Scientist: What surface does this nanobody cover on its target, a DUF7294 domain-containing protein?

Target: MGATQRTMTDALSHIFVNFSKRKVTLVDDEGYEKDVHWQFNSIGAEGFSETISQIQEIVDNDLITYCFAVK

Starting nanobody: QVQLVESGGGLVQPGGSLRLSCAASGFSFYSLYVGWYRQAPGKQRELVARFNMFGKEIYADSVKGRFTISGDNAKNTVYLQMNSLKPEDTAVYYCNARVIPEDGGGGPYDYWGQGTQVTVSS

The predicted pose of the binder on its target:
Amino acid sequence: MGATQRTMTDALSHIFVNFSKRKVTLVDDEGYEKDVHWQFNSIGAEGFSETISQIQEIVDNDLITYCFAVK
Amino acid sequence: QVQLVESGGGLVQPGGSLRLSCAASGFSFYSLYVGWYRQAPGKQRELVARFNMFGKEIYADSVKGRFTISGDNAKNTVYLQMNSLKPEDTAVYYCNARVIPEDGGGGPYDYWGQGTQVTVSS
């Protein structure tokens, strides 16, 4: 069983934001997950913050879960 | 590298229809949104229609009810169906995707196609 690559028009079902790991997890409509990580440096912090800000502009809050712990 | 290639533009009479295509190629990517902008001579580039990453469609007020954005996942292609075209729809139409880099790197980045000319004229 292989993970499905996201295409231009595929929809996500949920997003997890982990502040402790500077990580965003994208969950598709089949339940497959993909993690995106940012480095622990100033460029990564800026990119992580910008990405979260833009997600919040376009995604309903009930589709985003924020995490502060290692999980 | 993500590349976006538009096609389907042309000359059409008022009241006519056109369908624009935007084919994506290159690496897999995670888009915050994908859609269409347009720019008429002497004007700012403006949003026409887009999908967000959860599939929500957004249209400019000036095109609602006349234009429809759609996609074909098998072809990795986004379409803009333009019906009831008016002279004021004349513009270069650009495909756009705002993308989360696969490695996170910096922040989200915009990719743009080369544009396709749509001219609505008698």

Colleague: It covers a loop near the target's N-terminus, neighboring strands and a helix face. Every structure and binding effect here comes from computation, not measurement. Numbering runs sequentially along each chain, without an antibody scheme.

Scientist: The first round makes the binder swaps M53->F and E102->R. In CDR2, M53 hydrogen-bonds to target L12, backbone to backbone, and rests against L12, I15, I58 and V59. In CDR3, E102 grazes target K34 and V36.

Colleague: The pair is predicted to impair binding severely, leaving no reliable pose. A rigid ring may crowd that hydrophobic site, or arginine may repel target K34.

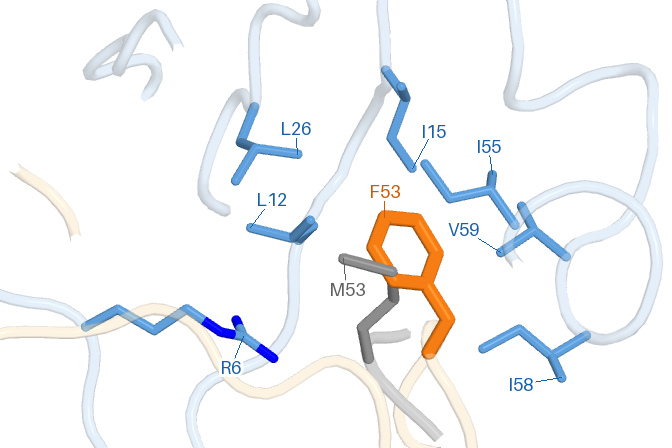
M53->F overlaid on the earlier pose near target L12, I15 and V59, with the old side chain gray, the new orange and target residues blue. In every panel, a dashed line is a polar contact in that particular model; only those that persist from model to model count as bonds in the text.

Scientist: What about P108->E? This CDR3 proline lies against target helix residues E50, T51 and Q54.

Colleague: That alone is predicted to impair binding sharply, and the placement becomes uncertain. Glutamate probably repels target E50 while giving up proline's compact, rigid contact.

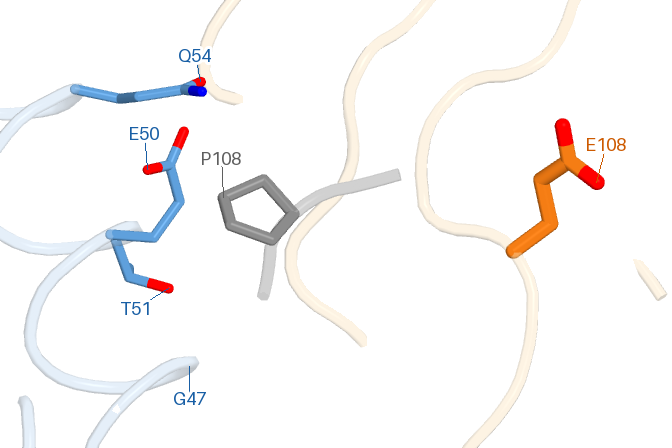
P108->E overlaid on the earlier pose beside target E50, T51 and Q54.

Scientist: Next come N52->D, M53->L, G105->P and G106->V. Beside M53, N52 hydrogen-bonds to the target's I58 backbone. G105 brushes target W38, I43 and G44, and G106's backbone bonds to W38.

Colleague: Together they are predicted to impair binding greatly, with no dependable pose. Aspartate lacks asparagine's hydrogen-bond donor, and replacing the glycines may strain CDR3. The starting design remains the incumbent.

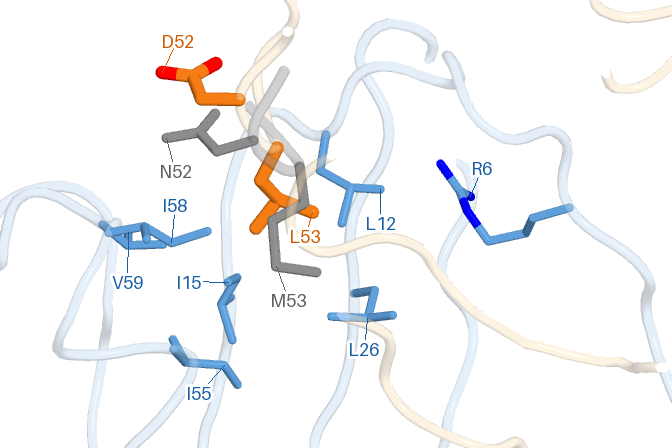
N52->D and M53->L near target L12, I15 and I58.

Scientist: And L32->N, D103->Q, G105->A and G107->E? CDR1's L32 leans on target Q54 and I58. The others make glancing contacts: D103 with target H37, G105 around W38, and G107 with G47 and T51.

Colleague: Again the set is predicted to impair binding heavily, and no pose is trustworthy. Polar asparagine may suit target I58 poorly, though any of these swaps could contribute.

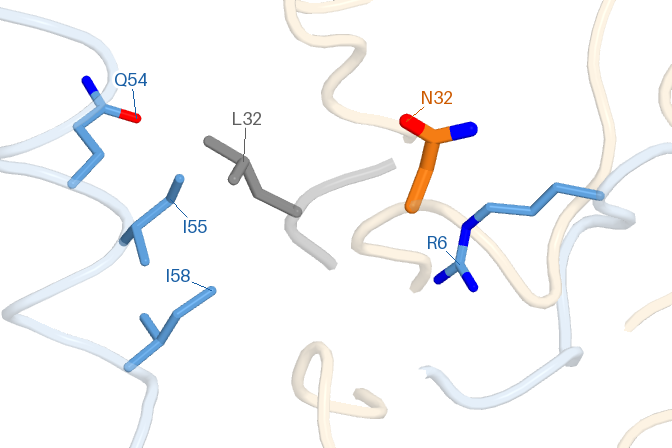
L32->N overlaid on the earlier pose beside target Q54 and I58.

Scientist: Round five has Y30->D and G55->I. CDR1's Y30 sits against target R6, L26 and K34, while CDR2's G55 skims target A11.

Colleague: These are predicted to impair binding, with the pose unresolved. Despite the positive charges nearby, aspartate probably cannot replace the ring's broad contact. Isoleucine might also distort CDR2.

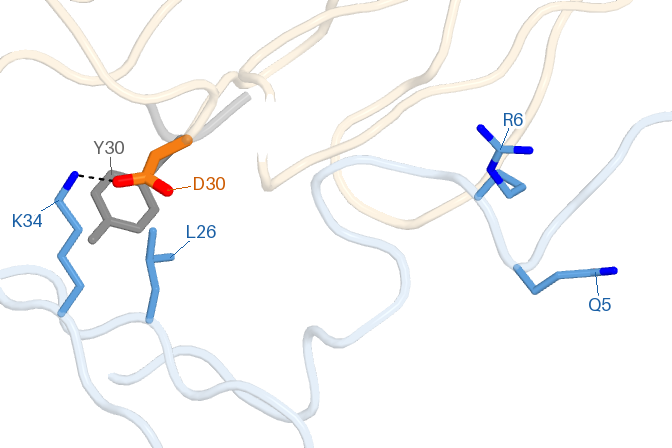
Y30->D near target R6, L26 and K34.

Scientist: What of S28->W with G55->K? CDR1's S28 only grazes target Q5, and G55 target A11.

Colleague: The combination is predicted to improve binding and becomes the incumbent. K55 hydrogen-bonds to the target's T9 backbone and lies along A11, while W28 merely brushes target R6. Binder F29 also gains target L26 and V36. Lysine's reach is a plausible explanation, but neither swap is isolated.

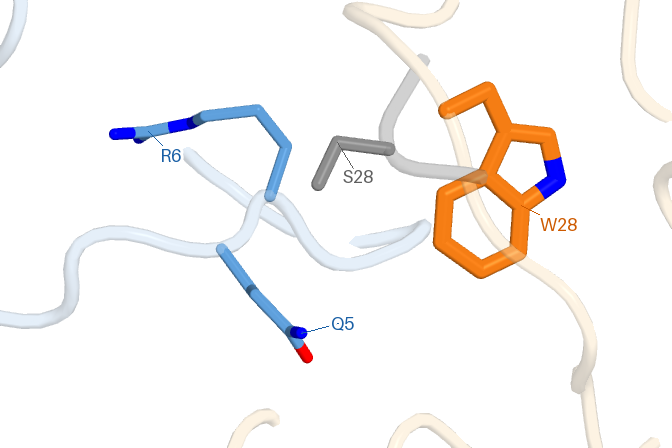
S28->W near target Q5 and R6.

Scientist: Then W28->T and K55->G, altering that light touch on target R6 and those contacts with T9 and A11?

Colleague: They are predicted to impair binding. T28 still brushes target R6, but G55 loses the hydrogen bond, and binder F29 leaves target V36. That fits a useful role for lysine without excluding one for tryptophan.

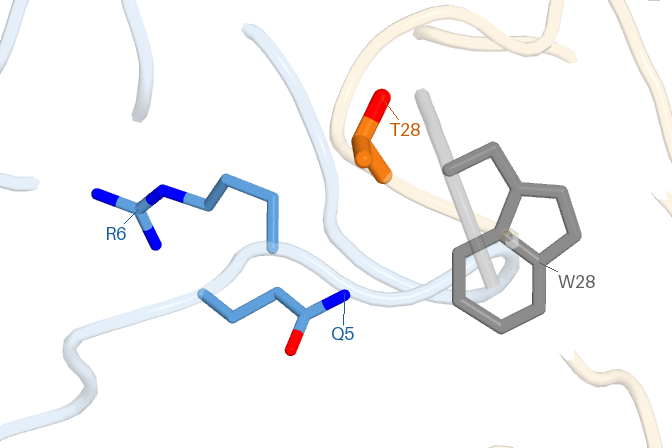
W28->T near target Q5 and R6.

Scientist: Consider Y30->M and M53->W. Y30 now hydrogen-bonds to target R6 and touches D10, L12, L26 and K34. M53 contacts and bonds to target L12.

Colleague: This pairing is predicted to impair binding. M30 keeps only target L26. W53 holds L12 and reaches target T9, but binder N52 loses its bond to I58. Methionine probably covers too little, and tryptophan may displace CDR2.

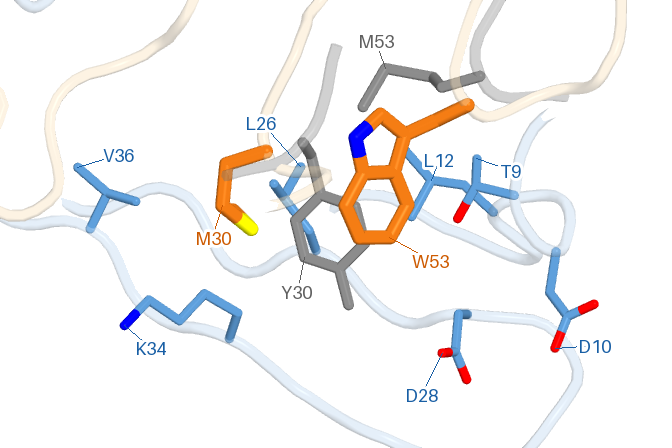
Y30->M and M53->W among target T9, L12, L26 and K34.

Scientist: How does M53->Y do alone, at that same contact with target L12?

Colleague: It too is predicted to impair binding. Y53 keeps the backbone bond and adds target I15 and V59, yet binder F54 loses I15 and binder L32 loses Q54. The ring may gain its contacts at its neighbors' expense.

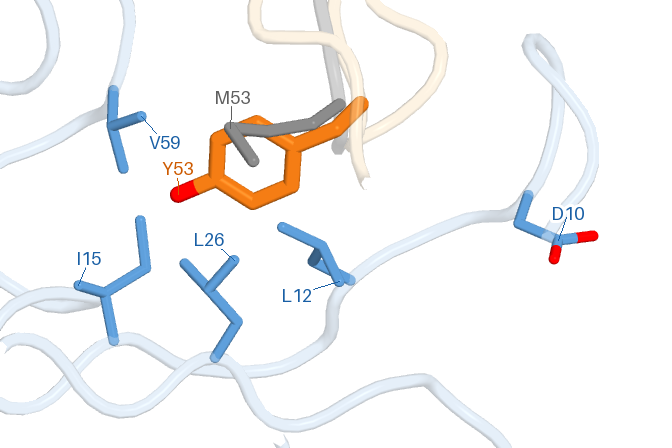
M53->Y near target L12, I15 and V59.

Scientist: And F27->L, in CDR1, where F27 has no lasting contact with the target?

Colleague: Predicted binding is essentially unchanged, so the incumbent stays. L27 makes no lasting contact either, which probably explains the indifference.

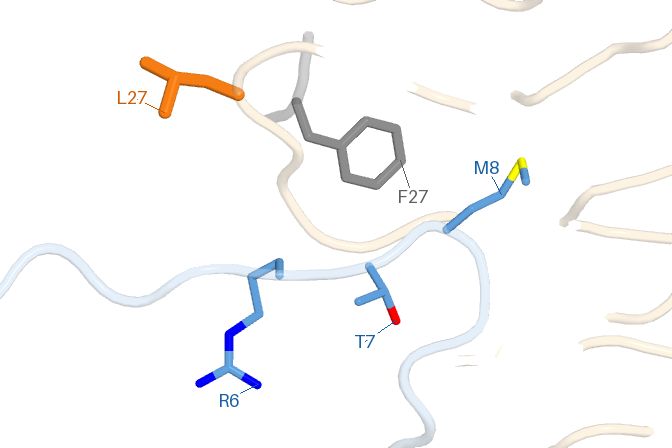
F27->L near target R6, T7 and M8.

Scientist: Round eleven combines F51->Y, F54->I, G105->M and P108->F. In CDR2, F51 touches target T9, and F54 nestles among L12, S13, H14, I15, V59 and L63. G105 skims target I43, and P108 rests on the helix.

Colleague: The group is predicted to impair binding. Y51 keeps target T9 and M105 finds Q39, but I54 only grazes L12, V59 and L63, and F108 retains just Q54. Binder N52's hydrogen bond also disappears. Poorer filling of the hydrophobic site and the helix surface seems likely.

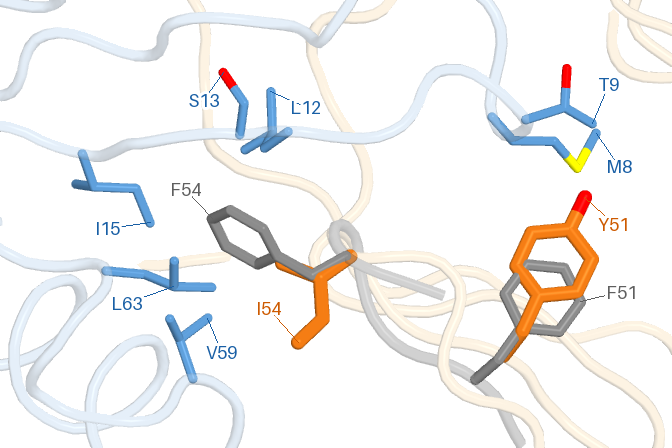
F51->Y and F54->I near target T9, L12, V59 and L63.

Scientist: What about S31->Q? This CDR1 serine lightly touches target M8.

Colleague: The swap is predicted to improve binding and joins the incumbent. Q31 only brushes target T7, M8 and T9, and binder Y30 stops resting on R6, so the contacts don't explain the gain.

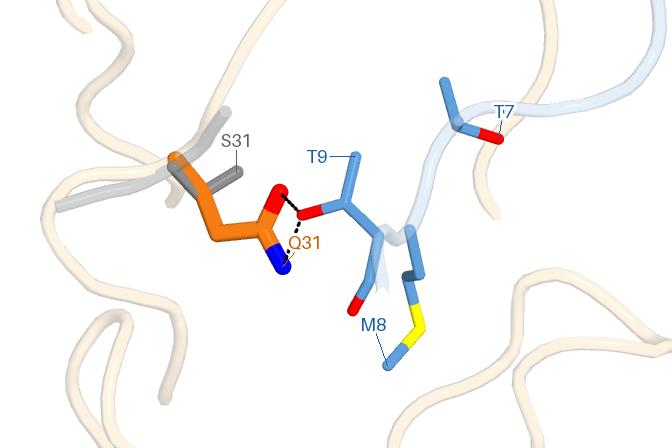
S31->Q beside target T7, M8 and T9.

Scientist: Now Q31->Y, M53->P, G105->S and Y109->K. Q31 has those faint contacts, and M53 bonds to target L12 and touches L12 and I15. G105's backbone here bonds to target W38, while CDR3's Y109 has no steady partner.

Colleague: Collectively they are predicted to improve binding, and all carry forward. P53 keeps its contact and backbone bond with target L12. Y31 and K109 make no steady contact, and S105 just skims target I43 as binder positions 104 and 105 lose their bonds to W38. Binder F29 gains target L12 and D28, and K55 bonds to D10's backbone. Proline may brace CDR2 in a suitable shape, but it cannot take sole credit.

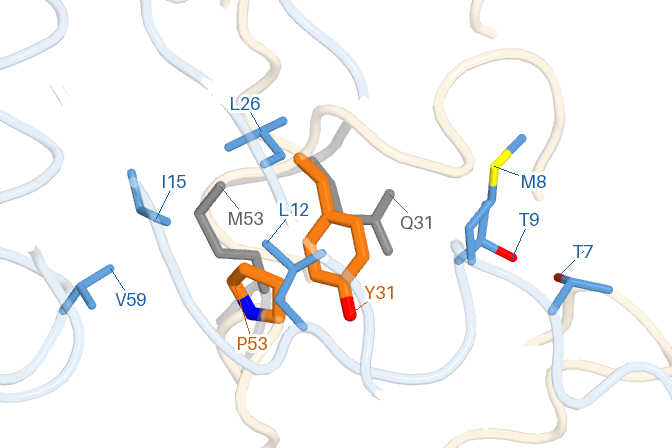
M53->P and Q31->Y near target M8, T9, L12 and I15.

Scientist: Next are F29->R, I100->K, E102->S and G106->D. F29 lies among target L12, L26, D28, Y32, E33 and K34. CDR3's I100 contacts target V36, W38 and T51, E102 grazes V36, and G106 bonds to W38.

Colleague: These are predicted to impair binding drastically, and no convincing pose remains. Placing charges against hydrophobic surfaces is probably costly, since they must shed water.

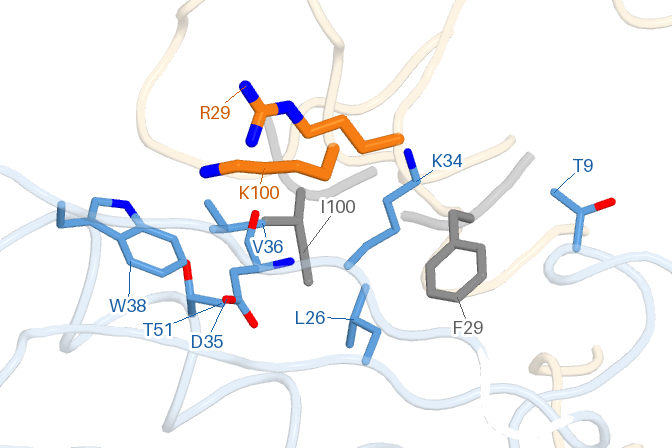
F29->R and I100->K overlaid on the earlier pose near target L26, V36 and W38.

Scientist: And P53->M with D103->N? P53 holds target L12, and D103 brushes target H37.

Colleague: The two are predicted to impair binding. M53 keeps L12 and regains target I15, and N103 still brushes H37, but binder K55 loses its bond to D10. This fits a benefit from proline's rigidity, although the second swap clouds the comparison.

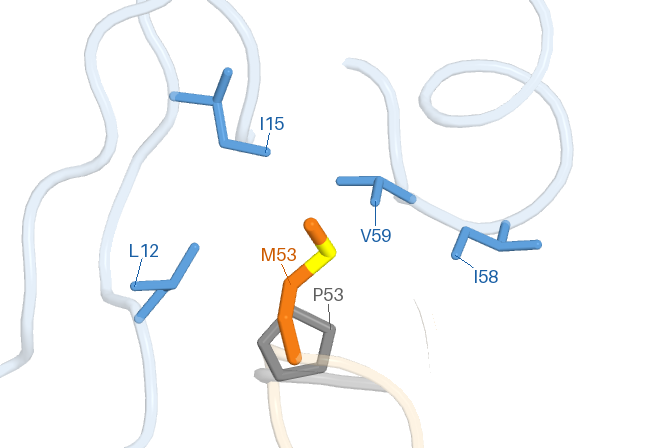
P53->M near target L12, I15, I58 and V59.

Scientist: What about W28->T, K55->G, E57->I and D103->N? W28 grazes target M8, and K55 bonds to D10's backbone and touches A11. CDR2's E57 has no steady partner, and D103 brushes target H37.

Colleague: This set is predicted to impair binding substantially. T28 skims target Q5, N103 stays by H37, and neither G55 nor I57 makes lasting contact. Binder F29 loses target L12, L26 and D28. As in round seven, removing W28 and K55 together may loosen both CDR1 and CDR2.

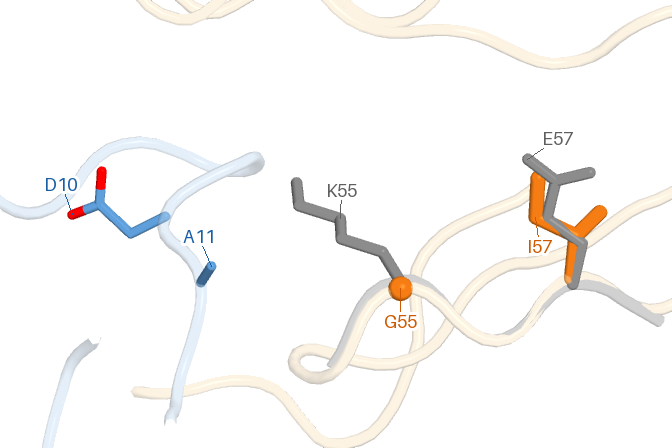
K55->G and E57->I near target D10 and A11.

Scientist: Which design is best overall?

Colleague: The one from round thirteen, carrying S28->W, S31->Y, M53->P, G55->K, G105->S and Y109->K. It is predicted to bind far better than the start, with a confidently modelled interface.

Final nanobody: QVQLVESGGGLVQPGGSLRLSCAASGFWFYYLYVGWYRQAPGKQRELVARFNPFKKEIYADSVKGRFTISGDNAKNTVYLQMNSLKPEDTAVYYCNARVIPEDGSGGPKDYWGQGTQVTVSS

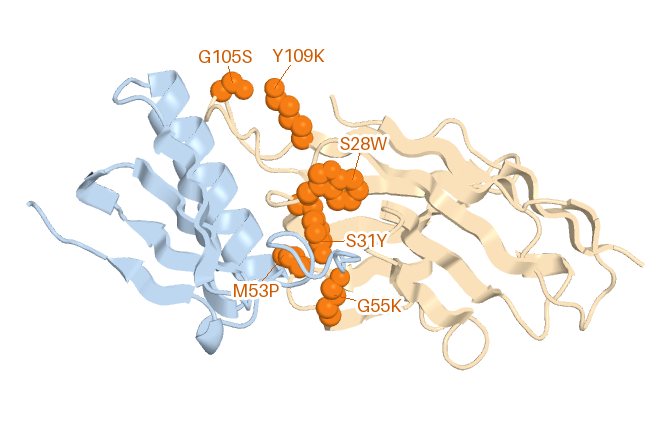
The final complex, with the target pale blue, the binder pale orange and side chains changed from the start as orange spheres.

Scientist: So what does this target want from a binder?

Colleague: The predictions favor aromatic rings at binder positions 29 and 30 over the target's L26 and K34, and at 54 among L12, I15, V59 and L63. They favor hydrophobic L32 against target I58, I100 against V36 and W38, and compact P108 on the helix. Proline suits binder position 53, with lysine at 55 reaching the target loop's backbone, alongside W28.

Polar links complete the modelled interface: binder N52 to the target's I58 backbone, K56 to D60, R98 to Q54, and G106's backbone to W38. Much of this rests on contacts and grouped swaps. The predictions argue most directly against glutamate at binder position 108 and tyrosine at 53, and more tentatively against other aromatics at 53, shrinking 30 or 54, and charged or polar replacements at 29, 32 and 100.